User: A phenylalanine lies amid the strands that form this site on a bacterial DUF3224 domain-containing protein. How does my 87-residue minibinder sit against it?

Target: MAGKQIGEFSLKFTTLISSPGPAGDVHRQVIWEGTSTGFGTVFTTTTYSGGSKSGTFSETGTAFLDNGGFLHAIGQGTYESTGTHRWHTTGFLQLSDGRRICHEGDIDLAERSWKGKVFEMS

Starting binder: MKTKTLRLRITGVSVNEEYGITVLAAKDEDGDAYALAFMRNPKTGKIDAFIIPTSPSLWKERKLRRVVKVVVDPDDPDIITVEKEVD

Backbone model:
Amino acid sequence: MAGKQIGEFSLKFTTLISSPGPAGDVHRQVIWEGTSTGFGTVFTTTTYSGGSKSGTFSETGTAFLDNGGFLHAIGQGTYESTGTHRWHTTGFLQLSDGRRICHEGDIDLAERSWKGKVFEMS
Amino acid sequence: MKTKTLRLRITGVSVNEEYGITVLAAKDEDGDAYALAFMRNPKTGKIDAFIIPTSPSLWKERKLRRVVKVVVDPDDPDIITVEKEVD
């Protein structure tokens, strides 16, 4: 791994917004909330492009740290189906403190969950 | 330094120009999926490149690897050859 695992994340699906995308596709925007090791309480918004089998996403989030500060995250990623309404995700984030993060996880629509591992990229 | 070369077809692109992040979804000849990320290193200003397998068939080989070279096929802009570091 070109990065060290620094923790895990566990997010809950709260809201989905569907909107018209360019060239007649539909963008899906999801608001997630939960926790991530070393980042406290996390709220992140993902926007997905692609179909039910695979696609890409963008991500914008805020981590409210246990010490009272916060960090912002901006990123891009991919998803691949692992079953009916289940996807494996891979994301890459630039944090406002200068760190770069790779995360990989799984979305399960039935559980309304997105859970996985976080790696600091060096 | 050991490297391995992959030949991939790009299947998706996600870009944030302001923050210097580009992620490509891509597949090899067997249909196995990868994510290829180009990310600005904020400390050096240089663009670093990384690749990780993303399809379930490759889960036991799922490691994030540095990319040392990417070449676009001169005849097909959707085809890239990626040279990645390996153990």
């Amino acid at each position: 791994m070109a990065g060290k695992q620094i923790g895990e994340f566990s997010l809950k699906f709260t809201t989905l917004i569907s909107s018209p995308g360019p060239a007649g596709d539909v963008h899906r925007q999801v608001i997630w909330e939960g926790t991530s090791t070393g980042f406290g309480t996390v709220f992140t918004t993902t926007t997905y492009s692609g179909g039910s089998k695979s696609g890409t996403f963008s991500e914008t989030g805020t981590a409210f740290l246990d010490n009272g500060g916060f960090l912002h995250a901006i990123g891009q990623g991919t998803y691949e189906s692992t079953g009916t309404h289940r996807w494996h995700t891979t994301g890459f984030l630039q944090l406002s403190d200068g760190r770069r993060i790779c995360h990989e996880g799984d979305i399960d629509l039935a559980e309304r969950s997105w859970k996985g591992k976080v790696f600091e990229m060096s | 330094m050991k490297t391995k070369t992959l030949r991939l077809r790009i299947t998706g692109v996600s870009v944030n120009e302001e923050y210097g992040i580009t992620v490509l979804a891509a597949k090899d000849e067997d249909g196995d999926a990868y994510a290829l990320a180009f990310m600005r290193n904020p400390k050096t200003g240089k663009i670093d490149a990384f690749i990780i397998p993303t399809s379930p068939s490759l889960w036991k080989e799922r490691k994030l690897r540095r990319v040392v070279k990417v070449v676009v096929d001169p005849d097909d802009p959707d085809i890239i050859t990626v040279e990645k570091e390996v153990d």

Expert: Every structure and outcome here is a computed prediction, untested by experiment. That phenylalanine, the target's F92, meets binder residues V23, A37, M39 and L64. Nearby, the target's R100 lies against the binder's F50 and forms a salt bridge with its D48.

User: The first trial is A33Y, on the binder's third strand, where alanine grazes the target's E80. Is that a favourable substitution?

Expert: Yes, it is predicted to be favourable, and it becomes the incumbent, the best design so far. Tyrosine rests against the target's S54 and E80, probably thanks to its longer reach, and binder T54 gains a hydrogen bond to E80.

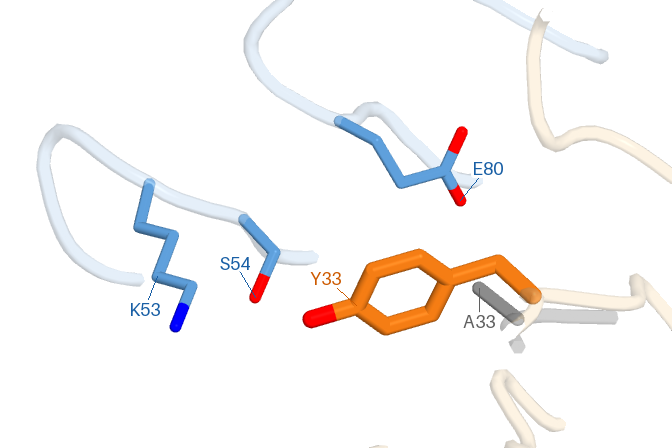
A33Y beside target K53, S54 and E80, with the old side chain gray, the new one orange and target residues blue. Each close-up shows one of several predicted models, with close polar atoms joined by dashes; the text goes by what most predictions agree on, which may be fewer bonds.

User: What happens with Y33P+P56Q? It replaces that tyrosine and a loop proline that brushes the target's T82.

Expert: Predicted binding gets weaker. P33 keeps target E80 but loses S54, while Q56 settles against T82. Proline may disturb the strand's backbone, though either substitution could be responsible.

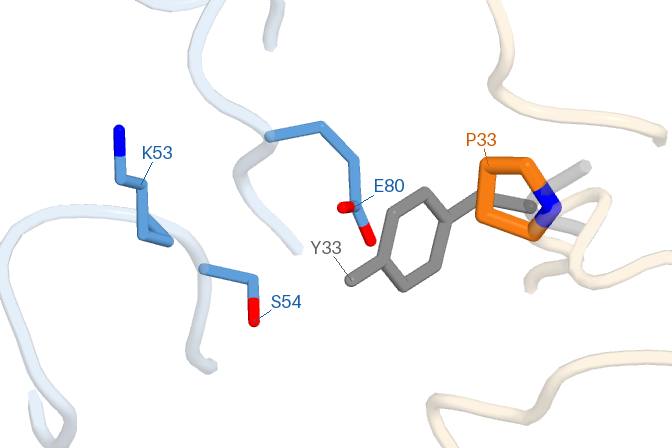
Y33P beside target K53, S54 and E80.

User: I need something at least as good as the incumbent. Does F50Y clear that bar? This fourth-strand phenylalanine touches the target's A2, R100 and M121.

Expert: No, it is predicted to fall far short. Tyrosine hydrogen-bonds to R100 and keeps M121 but loses A2, and binder M39 loses target L93 and Q94. Accommodating the hydroxyl seems to upset the surrounding packing.

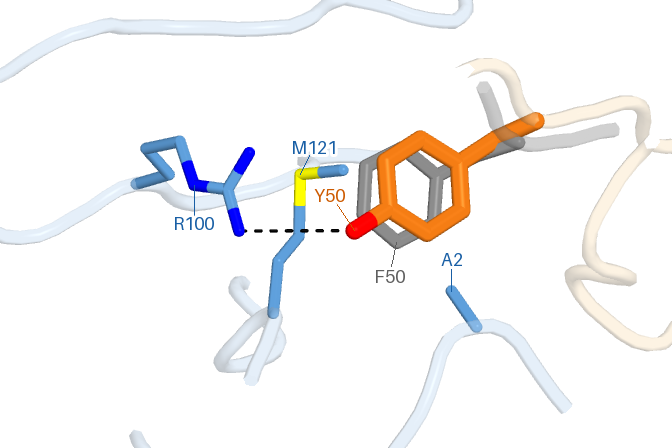
F50Y among target A2, R100 and M121.

User: Does Y33L+F50E strengthen binding? It replaces the same phenylalanine and the tyrosine lying against target S54 and E80.

Expert: No, modelled binding gets much weaker. L33 keeps E80, but E50 only skims target M121, and binder L64 and R66 lose hydrogen bonds to the target's two ends. Losing the ring at 50 is a plausible cause, although it is not isolated here.

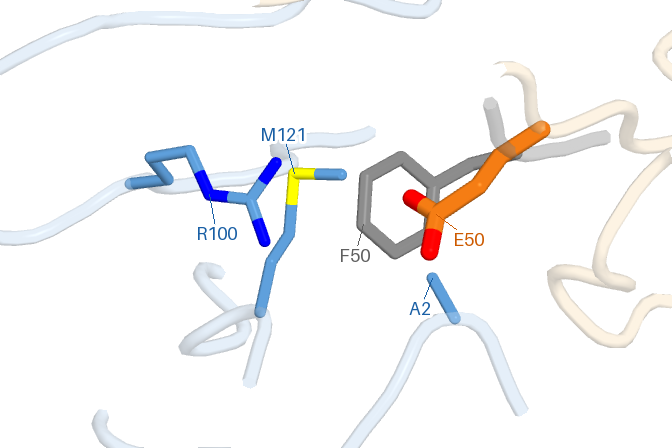
F50E among target A2, R100 and M121.

User: Is N16D+R65Y favourable? On the first strand, N16 touches the target's Q76, while loop residue R65 brushes its M1 and A2.

Expert: No, the prediction is unfavourable. D16 only grazes target I74 and Q76, and Y65 finds no lasting partner. Binder S14 loses its hydrogen bond to target F57, and binder R62 its salt bridge to target E104, suggesting a wider loosening.

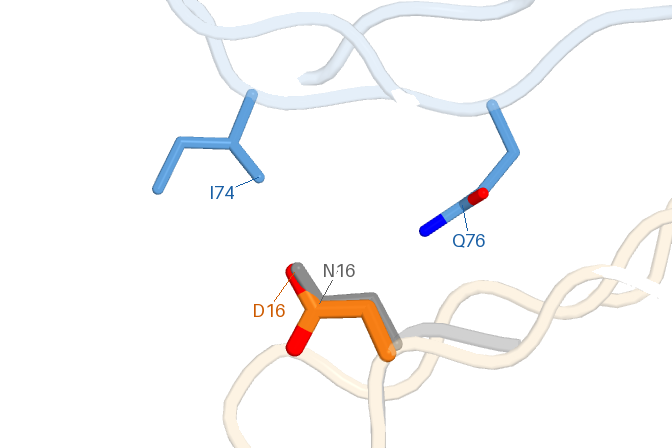
N16D near target I74 and Q76.

User: What happens if we go with V15K+W59E? First-strand V15 hardly reaches the target's Q76, and W59, in a loop, has no stable contact in the incumbent.

Expert: Predicted binding improves, and both join A33Y in the incumbent. K15 still only grazes Q76, E59 has no stable partner, and binder N16 eases away from Q76. The contacts do not explain the gain.

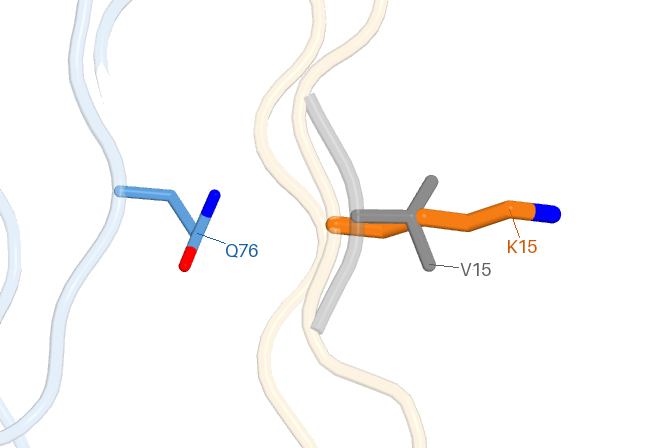
V15K near target Q76.

User: Does I52T+R62S at least equal the new incumbent? Fourth-strand I52 skims the target's T90, F92 and E104. Loop residue R62 hydrogen-bonds to target H88 and forms a salt bridge with E104.

Expert: Yes, it is predicted to match the incumbent, which stays. T52 makes the same light contacts, while S62 lies against target G3 and F119. Those new contacts may offset the loss of arginine's polar bonds.

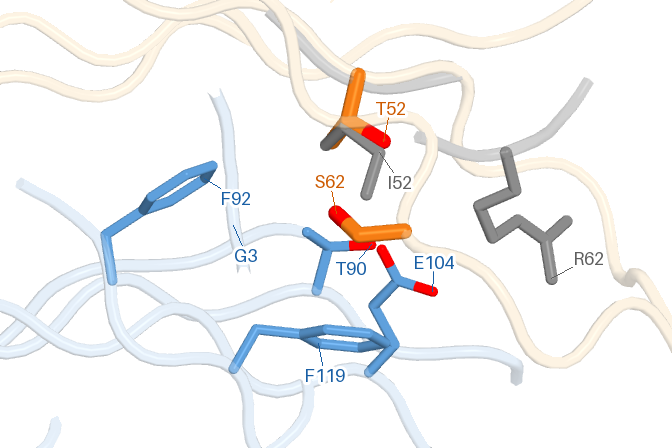
R62S+I52T, with the old binder laid onto the new pose, near target G3, T90, F92, E104 and F119.

User: Does N16T+V23I strengthen binding? N16 now brushes the target's I74 and Q76, and second-strand V23 sits against its Q76, G77 and F92.

Expert: No, computed binding gets much weaker. T16 touches I74 and hydrogen-bonds to Q76, but I23 loses G77, and binder S14 loses its bond to the backbone of target F57. Glycine lets a partner approach closely, so isoleucine's extra carbon may wedge the sheets apart, though T16 could also contribute.

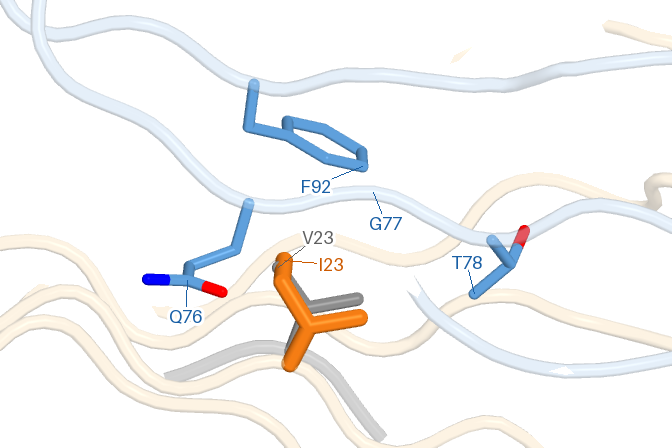
V23I against target Q76, G77, T78 and F92.

User: Is L64D a favourable change? This loop leucine nestles among the target's A2, F92, C102 and M121.

Expert: No, it is predicted to be strongly unfavourable. Aspartate trades that packing for a hydrogen bond to the backbone of target G3. A carboxylate is costly to remove from water and probably suits this nonpolar patch poorly.

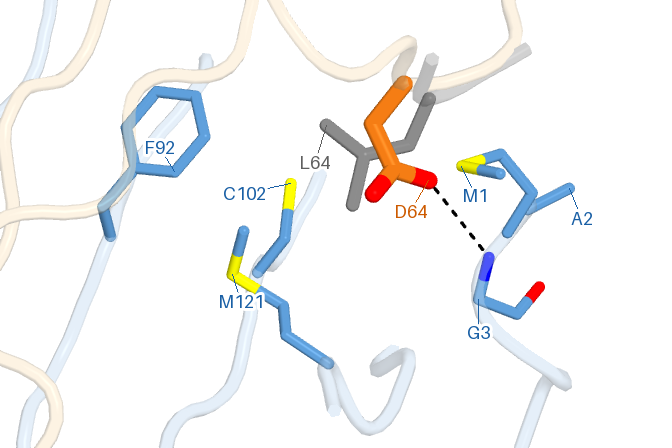
L64D among target A2, G3, F92, C102 and M121.

User: What does E17P+Y33A do to binding? E17, in a loop, has no lasting contact, and Y33 currently leans on the target's E80.

Expert: It improves in the prediction, making the incumbent V15K+E17P+W59E, with alanine restored at 33. A33 still touches E80, and P17 has no steady partner. Binder G20 gains a backbone hydrogen bond to target Q94, and binder I21 shifts from Q94 to target F92. Proline may help by stiffening the loop just before them, but its effect is not separated from the reversion.

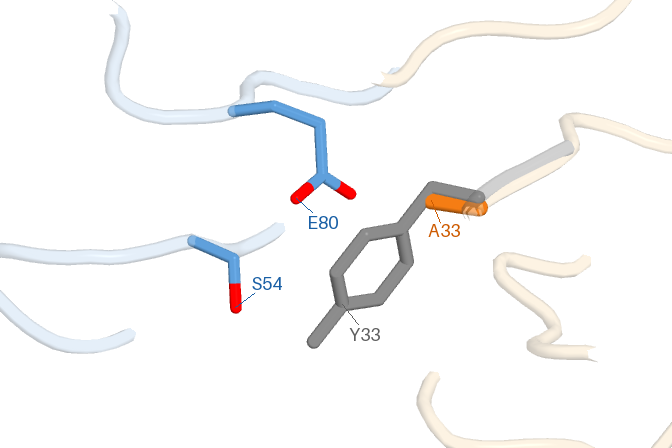
Y33A beside target S54 and E80.

User: Does R40E hold up against that incumbent? R40, on the third strand, hydrogen-bonds through its backbone to the target's Q94.

Expert: Yes, predicted binding is level, so the incumbent stays. E40 makes the same backbone bond, which is probably why reversing the side chain's charge matters little.

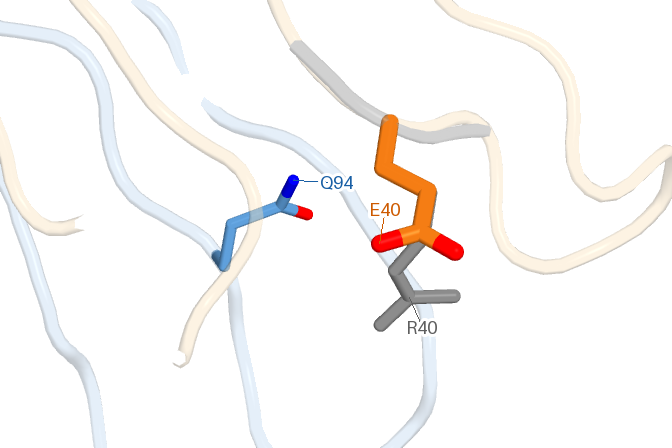
R40E near target Q94.

User: Does A25V+L64M strengthen binding? Second-strand A25 grazes the target's T56 and T78. L64 occupies its nonpolar patch and pairs backbone to backbone with target A2.

Expert: No, binding is expected to be much weaker. V25 rests on T78, while M64 keeps the backbone bond but loses target F92. The bond from binder G20 to target Q94 also goes. Branched leucine may fill the patch better than flexible methionine, though added bulk at 25 could matter too.

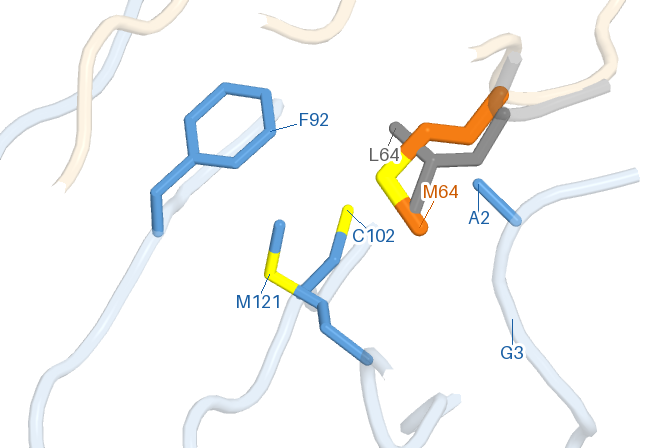
L64M among target A2, G3, F92, C102 and M121.

User: Would N16F+T54K be favourable? In the incumbent, N16 touches the target's I74, and loop residue T54 its T90.

Expert: No, the prediction is strongly unfavourable. F16 covers target I74 and Q76, and K54 hydrogen-bonds to target T78, H88 and T90. However, binder G20 and I21 lose target Q94 and F92 respectively. The larger side chains may gain local contacts at the expense of the overall fit.

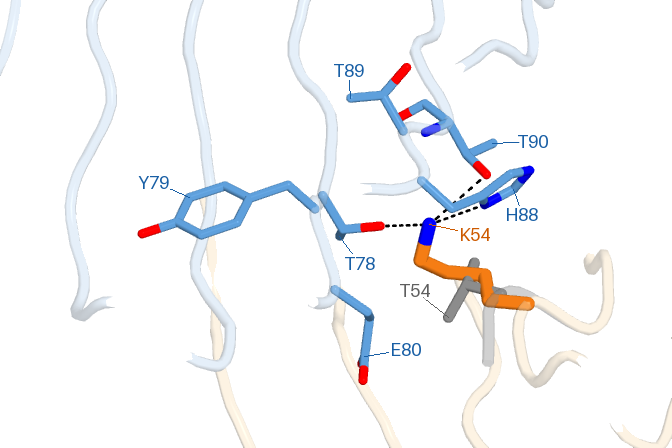
T54K near target T78, E80, H88 and T90.

User: What happens with N41P+R65F? Third-strand N41 lies against the target's R100, and R65 brushes its M1 and A2.

Expert: Modelled binding gets much weaker. Neither new residue holds a contact, and binder G20 and I21 again lose target Q94 and F92. Proline lacks a backbone NH and may distort the strand beside R100, though the pair leaves the cause uncertain.

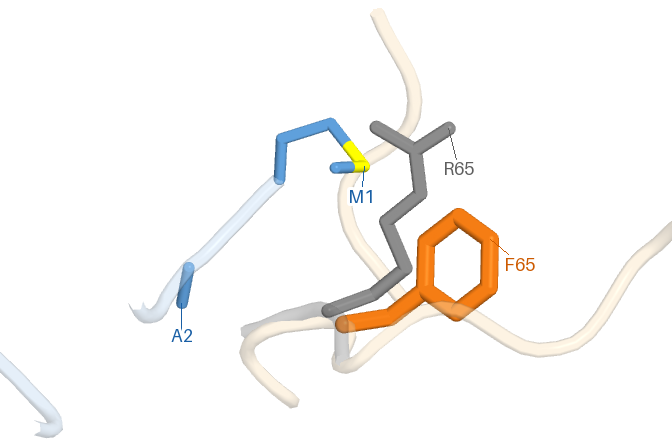
R65F near target M1 and A2.

User: Is R40N+F50K at least as good as the incumbent? R40 has its backbone bond to target Q94, and F50 touches target A2, R100 and M121.

Expert: No, it falls short in the prediction. N40 keeps the bond, but K50 gives up the ring's packing and puts a positive charge near R100. Since position 40 tolerates glutamate, lysine is the likelier cause.

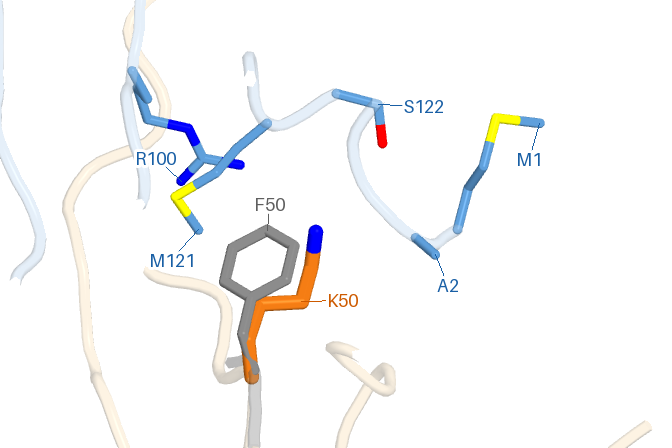
F50K near target A2, R100 and M121.

User: Does N16E+R66N strengthen binding? N16 touches the target's I74, and loop residue R66 hydrogen-bonds to its S122.

Expert: No, predicted binding gets weaker. E16 reaches target I74 and Q76, but N66 loses S122 and only skims target A2, perhaps because it is too short. Binder G20 also loses target Q94, and binder I21 loses target G75 and F92. Either substitution could contribute.

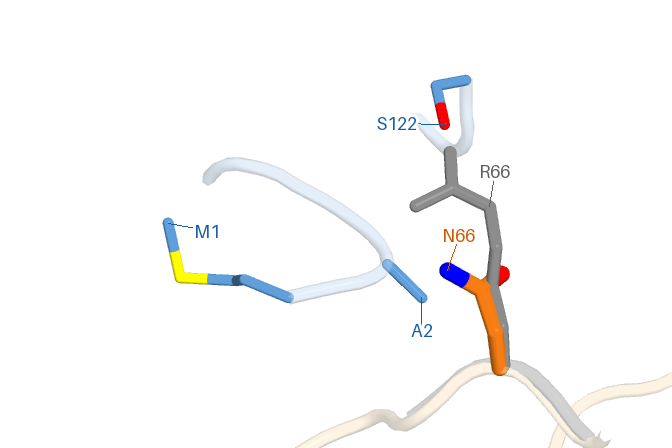
R66N near target M1, A2 and S122.

User: Which design comes out best overall?

Expert: V15K+E17P+W59E, which is predicted to bind far better than the start, with a confidently modelled interface.

Final binder: MKTKTLRLRITGVSKNPEYGITVLAAKDEDGDAYALAFMRNPKTGKIDAFIIPTSPSLEKERKLRRVVKVVVDPDDPDIITVEKEVD

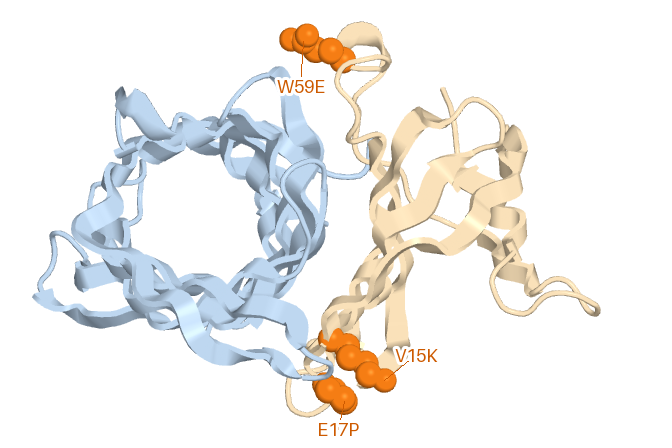
The whole final complex, with the target pale blue, the binder pale orange and the side chains of V15K+E17P+W59E as orange spheres.

User: What does this target want from a binder?

Expert: The predictions favour close nonpolar packing around the target's F92 and M121, supplied by binder I21, V23, A37, M39, F50 and L64. The clearest preferences are phenylalanine at 50, where even an added hydroxyl is costly, and leucine over aspartate at 64. Valine at 23 also appears preferable, on evidence from a paired substitution.

Around that core, the favoured design keeps polar links: binder S14 to target F57 and Q76, the backbones of binder G20 and R40 to target Q94, acidic binder D48 to target R100, and binder R66 to target S122. Binder position 40 tolerates a charge reversal, 52 and 62 accept small polar residues together, and 33 can be alanine or tyrosine depending on context. The retained substitutions make little or no target contact, so positions beside the interface deserve attention.

The predictions argue against charge at binder positions 50 and 64. More tentatively, they disfavour proline at strand positions 33 and 41, extra bulk at 23, 25 and 54, and replacing N16, all seen only in pairs. Above all, they favour keeping the core's packing over trading it for a new hydrogen bond.